A nanobody against a cupin protein

Cupin target sequence: MAPRSESITGKSFDSPDETRRPFEKGRIDVITVGGLTFYRETLEPGWRWSEHVKPVVGGESCQRFHVKIFLAGRQRIRMDDGTEMEFGPGDVAIMHPGHDAWVVGEEPNVLIELADAVKQQG

Starting nanobody sequence: EVQLVESGGGLVKPGGSLRLSCAASGFTLDGRDSAWFRQAPGKEREFVSAIYYDDRTEYADSVKGRFTISRDNAKNSLYLQMNSLRAEDTAVYYCAASKERFSSDFYDYWGQGTLVTVSS

Here is the predicted structure of the unmutated complex.
């Protein structure tokens, strides 16, 4: 059986396809590789969804589904029901709609998100 | 080519109603977050209403009970029904939509806006 024209493919977030600054205190590097889109988010100390993202996108709380892989710094998440968790380097979080989030401490928070995680099927 | 085109703006007296439309082309609104924003002269753009990928809706406090957002996937269009209009609702209204279903809480696509003037 003949292989596909690309048996292995990859990209680096250090040479991203696009960099966005959609809200204050945040930068998002975007790569699309193998038909899959990934984000690397770099969030400054003091970043909080309800302060910096809500004015741009609206809503009482974040209504997005997230799969986050944390690389540096720390982020705390509060769900609408009051449940809270904090994540740091090496942690993986799945966050359902209805939450607020903020950077903890004085270091930038760096994380990777899977842009289409729910659409993927094994 | 991706486009959002608003229509339905105009001049209306206080207490009146308008229905804004936003036609999307080059992508589908189904399964994506969509929203209306507005910008009055000399002010920052402000959130008005959103309808999320799962059809839940949100409204700014200033418009709750007066405005209704809806999406018609068959027409690939977003709507804003505005009732009981007040002078402070005077603004350019913008339609917005996210490019990805799981994006980092931002809207990629924006229309050019439609002017609503509420005046006696």
């Amino acid at each position: 059986m003949a292989p596909r024209s690309e048996s292995i493919t990859g990209k680096s977030f250090d040479s991203p396809d696009e960099t966005r600054r959609p809200f204050e205190k945040g930068r998002i590097d975007v790569i699309t590789v193998g038909g899959l889109t990934f984000y690397r988010e770099t969030l400054e100390p003091g970043w909080r969804w309800s302060e910096h993202v809500k004015p741009v996108v609206g809503g009482e709380s974040c209504q997005r589904f997230h799969v986050k892989i944390f690389l540096a710094g720390r982020q705390r998440i509060r769900m609408d029901d009051g449940t809270e968790m904090e994540f740091g380097p090496g942690d993986v979080a799945i966050m359902h709609p209805g939450h607020d989030a903020w950077v903890v401490g004085e270091e930038p928070n760096v994380l990777i998100e899977l842009a289409d995680a729910v659409k993927q099927q094994g | 080519e991706v486009q959002l085109v608003e229509s339905g703006g105009g001049l209306v007296k206080p207490g009146g109603s308008l229905r804004l439309s936003c036609a999307a082309s080059g992508f589908t609104l189904d399964g994506r977050d969509s929203a209306w924003f507005r910008q009055a002269p000399g002010k920052e753009r402000e959130f008005v209403s959103a309808i999320y990928y799962d059809d839940r809706t949100e409204y700014a406090d200033s418009v709750k009970g007066r405005f209704t957002i809806s999406r018609d996937n068959a027409k690939n269009s977003l709507y804003l029904q505005m009732n009981s209009l007040r002078a402070e609702d005077t603004a350019v209204y913008y339609c917005a939509a996210s490019k990805e279903r799981f994006s980092s809480d931002f809207y990629d696509y924006w229309g050019q806006g439609t002017l609503v003037t509420v005046s006696s």

The site combines a strand surface bearing target R20, I28, Y39, E41 and E113, a helical patch with W49, V53, V56 and V57, and loops around R64 and D116. The binder meets it with CDR3, helped by CDR2, CDR1 and framework residues F37 and F47. Numbering is sequential along each chain and follows no antibody scheme. All structures and outcomes here come from computation, not from an assay.

The first variant is E100->Y + S103->A. Binder E100 makes a backbone hydrogen bond to target R64 but lies near the like-charged D116, while binder S103 only grazes the site. Against the starting design, predicted binding is a tie, and the start remains the current lead. The tyrosine rests against target V30, T37, Y39 and A115, yet the added packing brings no net benefit.

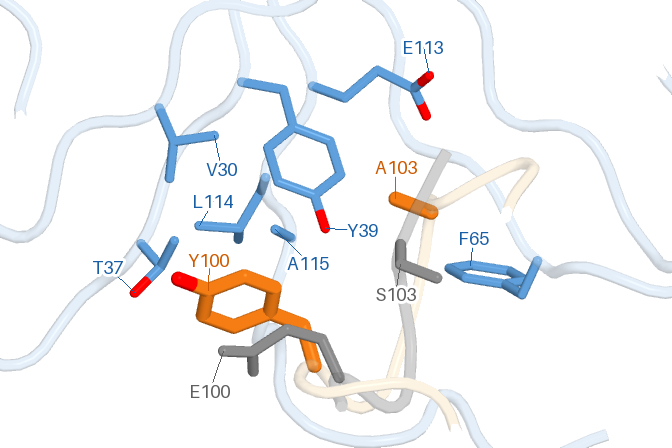
E100->Y + S103->A near target T37, Y39 and A115, with old side chains gray, new ones orange and target residues blue. Throughout, dashed lines are the polar contacts of just the one model drawn; the text follows the consensus of the predictions, so the two can differ.

In R101->W + D105->Y, the arginine had touched target K119, and the aspartate had hydrogen-bonded to target W49. The pair leaves the modelled interaction about as strong and is not kept. The tyrosine bonds to target E41 and E113, but the tryptophan makes little contact and binder D33 loses its salt bridge to target R64, so gains and losses may cancel.

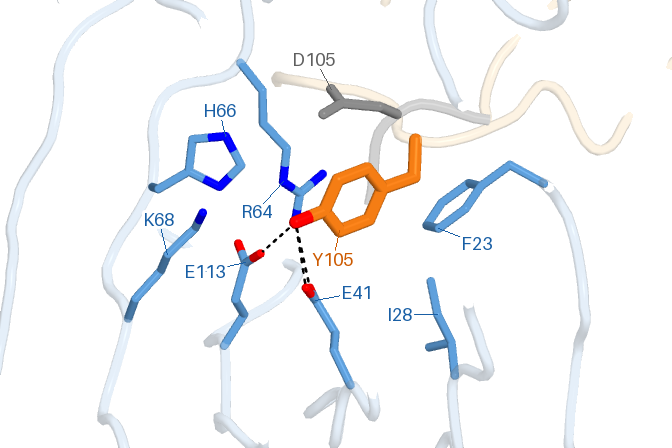
D105->Y among target F23, I28, E41 and E113.

E100->H + S103->G replaces the glutamate near target D116 and the serine beside target R64 and H66. This binder is predicted to grip better and becomes the current lead. Histidine bonds to target T37 and lies against A115 and D116, while the glycine backbone bonds to target R64 and F65. Relief of charge repulsion and a closer backbone approach may both contribute.

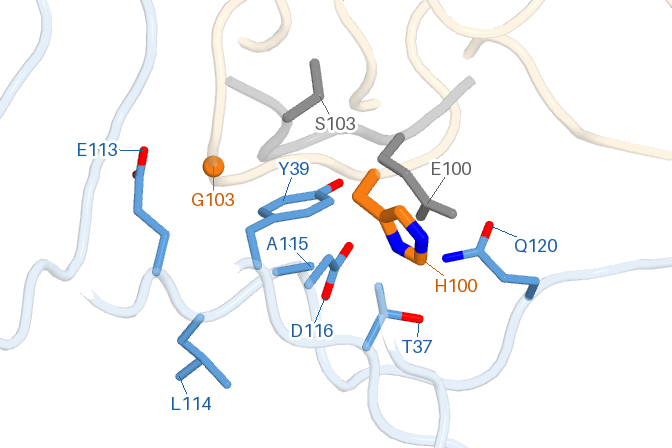
E100->H + S103->G beside target T37, A115 and D116.

F27->W + G103->D alters a CDR1 residue without steady contact and the glycine bonded to target R64 and F65. Predicted affinity falls sharply, and the lead stands. The tryptophan stays out of contact, the aspartate just brushes target Y39, and binder H100 and R101 lose backbone bonds to target R64. A charged side chain at 103 may distort the loop.

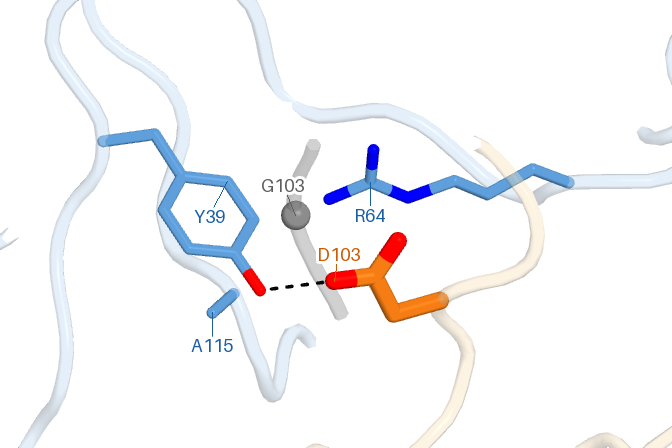
G103->D near target Y39, R64 and A115, with the old binder laid onto the new pose.

Y52->W + D108->P changes a tyrosine resting on target Q63 and an aspartate at the edge of target R20. This variant is expected to bind far less strongly and is dropped. Both positions keep similar contacts, which explains little, although binder R101 loses a backbone bond to target R64.

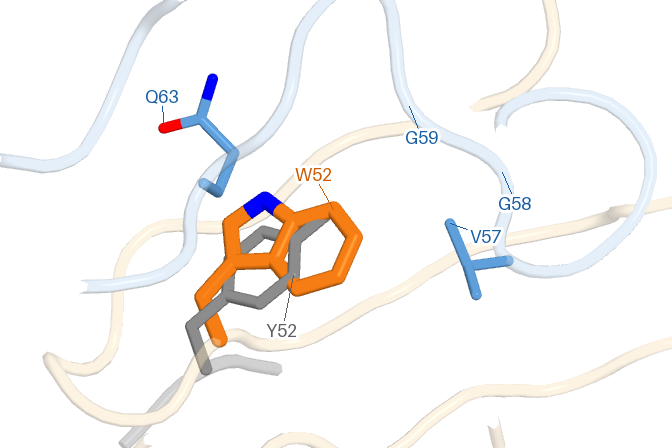
Y52->W beside target V57, G58, G59 and Q63.

E58->N + D105->F removes two acids, one bonded to the backbone of target E60 and the other to target W49. The prediction marks this as a much worse binder, and it is discarded. The complex cannot be placed with confidence, so no new contact can be trusted as an explanation.

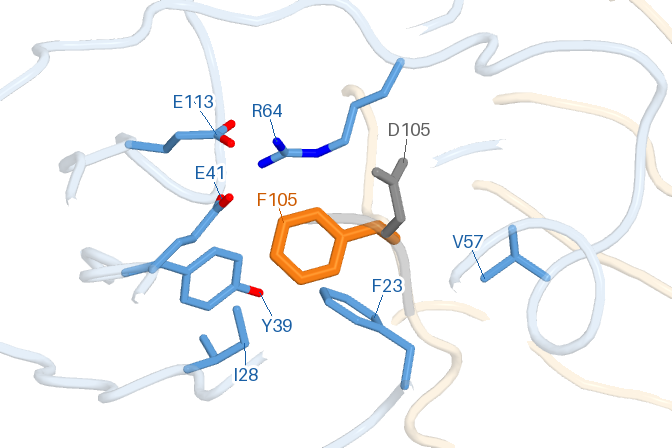
D105->F with target F23, I28, Y39 and E41.

In S98->D + F102->G, the serine had scarcely reached target R64, while the phenylalanine lay against target F65, A115 and D116. Predicted binding favors the variant, which becomes the current lead. The aspartate forms a salt bridge with target R64, the glycine pairs backbone to backbone with target D116, and binder Y53 now meets target F65 and V118. Charge pairing may help, as may the room left by the ring.

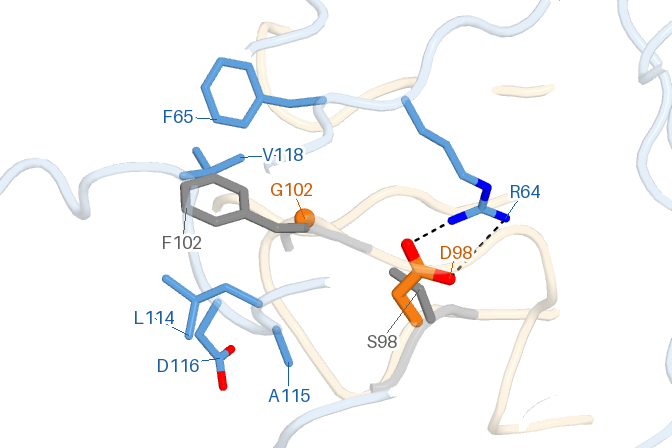
S98->D + F102->G near target R64, F65 and D116.

R56->Q + R101->E replaces one arginine that bonds to target Q63 and touches P97, and another that lies against target Q120. The pair weakens the predicted interaction and is set aside. The glutamine has no steady contact, and the glutamate retains only its backbone bonds. Lost side-chain contacts are a likely cause, perhaps compounded by placing an acid near target D116.

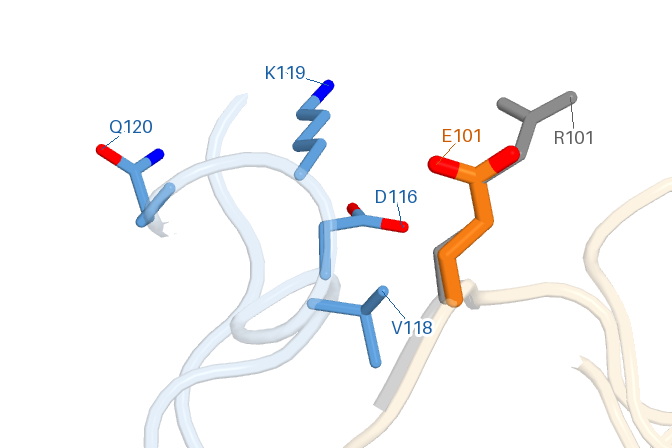
R101->E beside target D116, V118, K119 and Q120.

Y53->F + F106->L alters two rings, the first against target F65, P97 and V118, the second against target R20, P22 and I28. The modelled grip is much worse, so the lead is unchanged. The new phenylalanine loses target F65, and the leucine keeps only target P22, suggesting that both pack less completely.

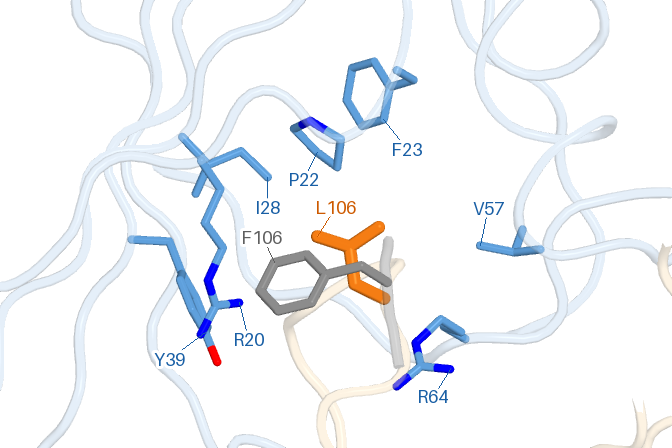
F106->L near target R20, P22 and I28.

R32->K + S104->G changes an arginine with no steady contact and a serine that touches target Y39 and makes a backbone bond to R64. Affinity is predicted to increase, and this becomes the current lead. The lysine stays out of contact, the glycine backbone bonds to target E113, and binder F37 and F47 gain packing on target V56 and G59. Glycine may let the binder settle closer, though its effect is not isolated.

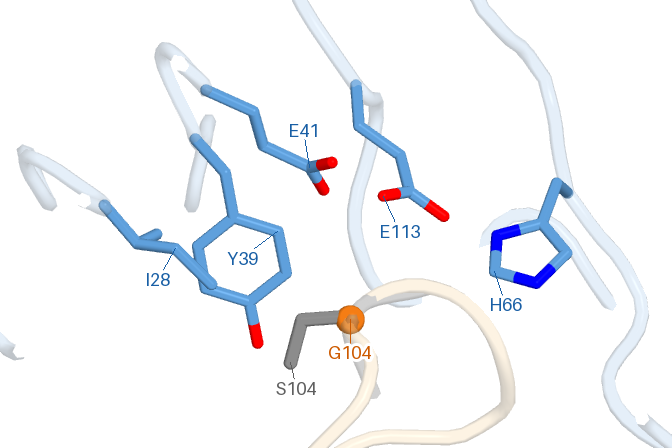
S104->G among target Y39, E41, H66 and E113.

D98->L + F106->Y changes the salt-bridge partner of target R64 and the ring lying on target R20, P22, I28 and Y39. The variant is expected to bind less strongly and is not kept. Tyrosine adds a hydrogen bond to target R20 but loses Y39. Leucine touches target R64 without balancing its charge, a plausible cost even though binder D33 regains its own salt bridge there.

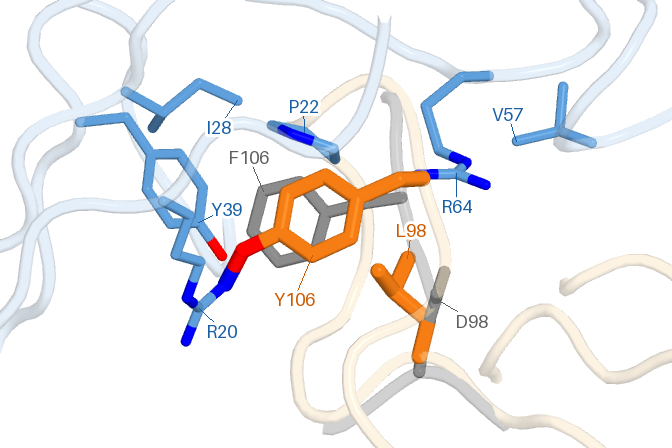
D98->L + F106->Y near target R20, P22, I28 and R64.

Y53->S + G104->R removes the ring on target F65, P97 and V118 and enlarges the glycine bonded to target E113. The computed verdict is a far poorer binder, and the lead holds. Serine makes no steady contact, while arginine bonds to target Y39 and binder H100 and R101 each lose a contact. Lost packing and a displaced loop could both matter.

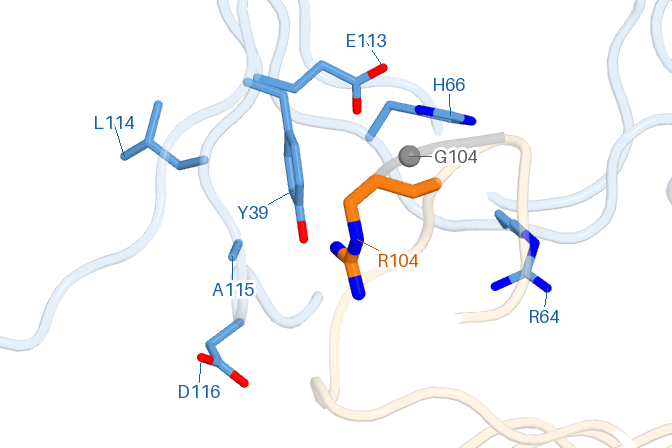
G104->R among target Y39, R64, H66 and E113.

In F106->L + Y107->Q, the phenylalanine had covered target R20, P22, I28 and Y39, and the tyrosine had rested on target V57. Predicted binding gives the current lead a large advantage. Leucine again packs only against target P22, and glutamine hardly reaches target V57. These surfaces appear to need broad aromatic faces.

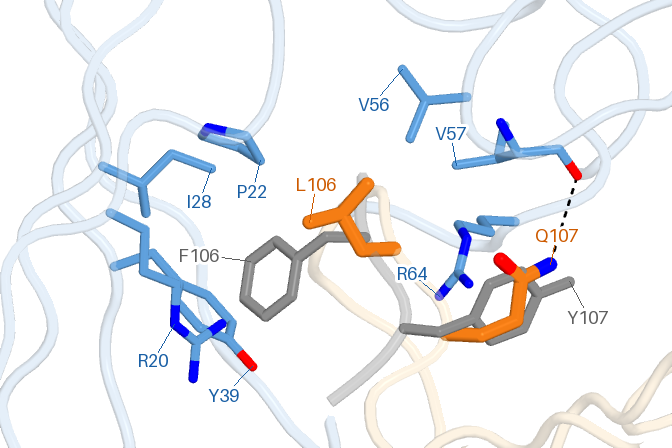
F106->L + Y107->Q near target P22, I28, V56 and V57.

Y52->S + G104->V replaces the ring on target Q63 and the glycine bonded to target E113. The pair greatly weakens the modelled interaction and is discarded. Serine all but loses target Q63. Valine packs against target I28 and Y39, but the backbone bond to E113 disappears, as does the one from binder G102 to target D116. The branched side chain may push the loop out of register.

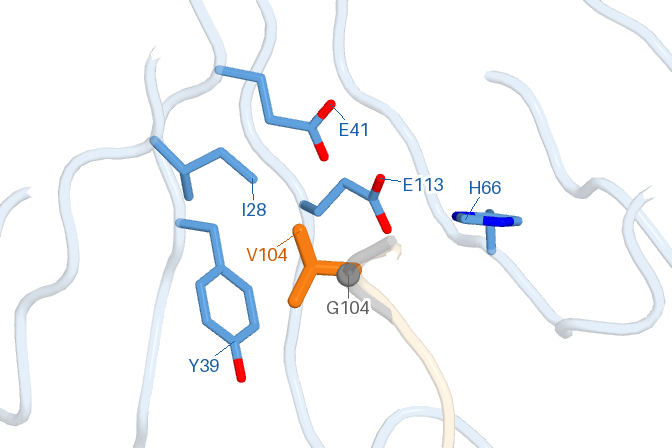
G104->V among target I28, Y39 and E113.

Y53->M + E58->R changes the ring on target F65, P97 and V118 and the glutamate that touches target G59 and bonds to the E60 backbone. Affinity is predicted to drop steeply, and the lead stays. Methionine keeps only target V118, and arginine merely skims target Q63. Removing a like charge near target E60 apparently cannot repay the lost contacts.

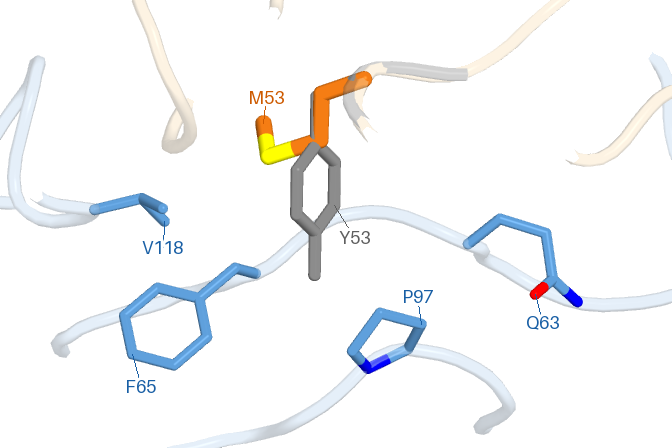
Y53->M beside target F65, P97 and V118.

E58->N + D105->S replaces that same glutamate and the aspartate that bonds to target W49 and touches F23 and V53. This binder is predicted to grip far worse and is not kept. Asparagine loses the bond to target E60, and serine turns instead to target R20, Y39 and R64. Since tyrosine at 105 was tolerated in an earlier pair, position 58 is the likelier cause, though no variant isolates it.

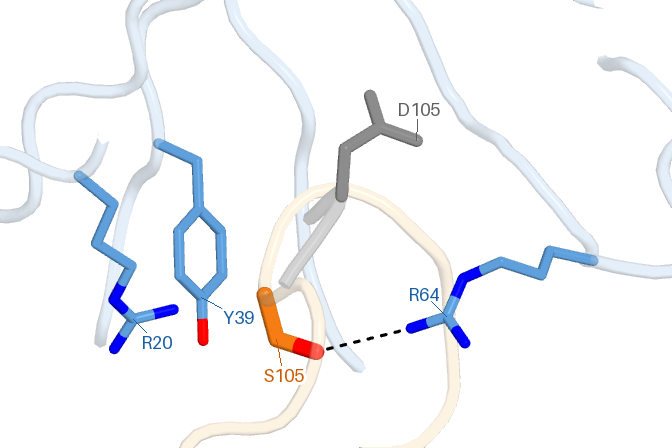
D105->S near target R20, Y39 and R64, with the old binder laid onto the new pose.

The best design carries R32->K + S98->D + E100->H + F102->G + S103->G + S104->G. It is predicted to bind far better than the start, with a confidently modelled interface.

Final sequence: EVQLVESGGGLVKPGGSLRLSCAASGFTLDGKDSAWFRQAPGKEREFVSAIYYDDRTEYADSVKGRFTISRDNAKNSLYLQMNSLRAEDTAVYYCAADKHRGGGDFYDYWGQGTLVTVSS

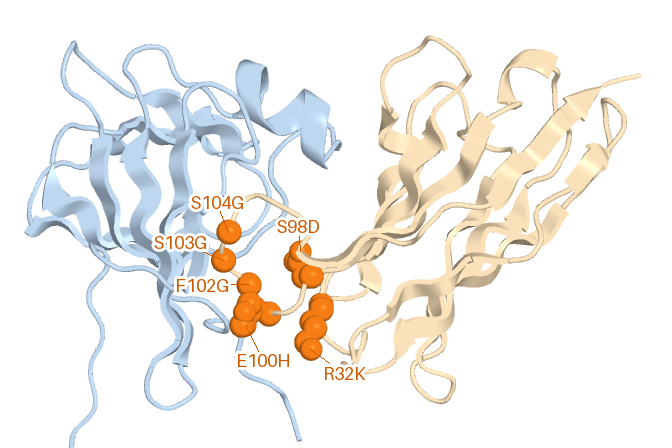
The final complex, with the target pale blue, the binder pale orange and side chains that differ from the start as orange spheres.

Against this target, the predictions favor a CDR3 that binds largely through its backbone. Binder R101 and glycines at 102 to 104 hydrogen-bond to target R64, F65, E113 and D116 to V118. Around them, the favored binder has an acid at 98 for target R64, histidine at 100 beside target D116, and aromatic rings at 106 and 107 for the target P22 and V57 patches. In CDR2, the predictions favor tyrosines at 52 and 53 for packing, with arginine at 56 and glutamate at 58 for hydrogen bonds, while the untested framework residues F37 and F47 cover target V56 to G59. They disfavor charged or bulky side chains at binder 103 and 104, loss of the interface rings at 52, 53, 106 and 107, and replacement of binder E58. Because every substitution came in a pair, each preference at a single position remains an inference.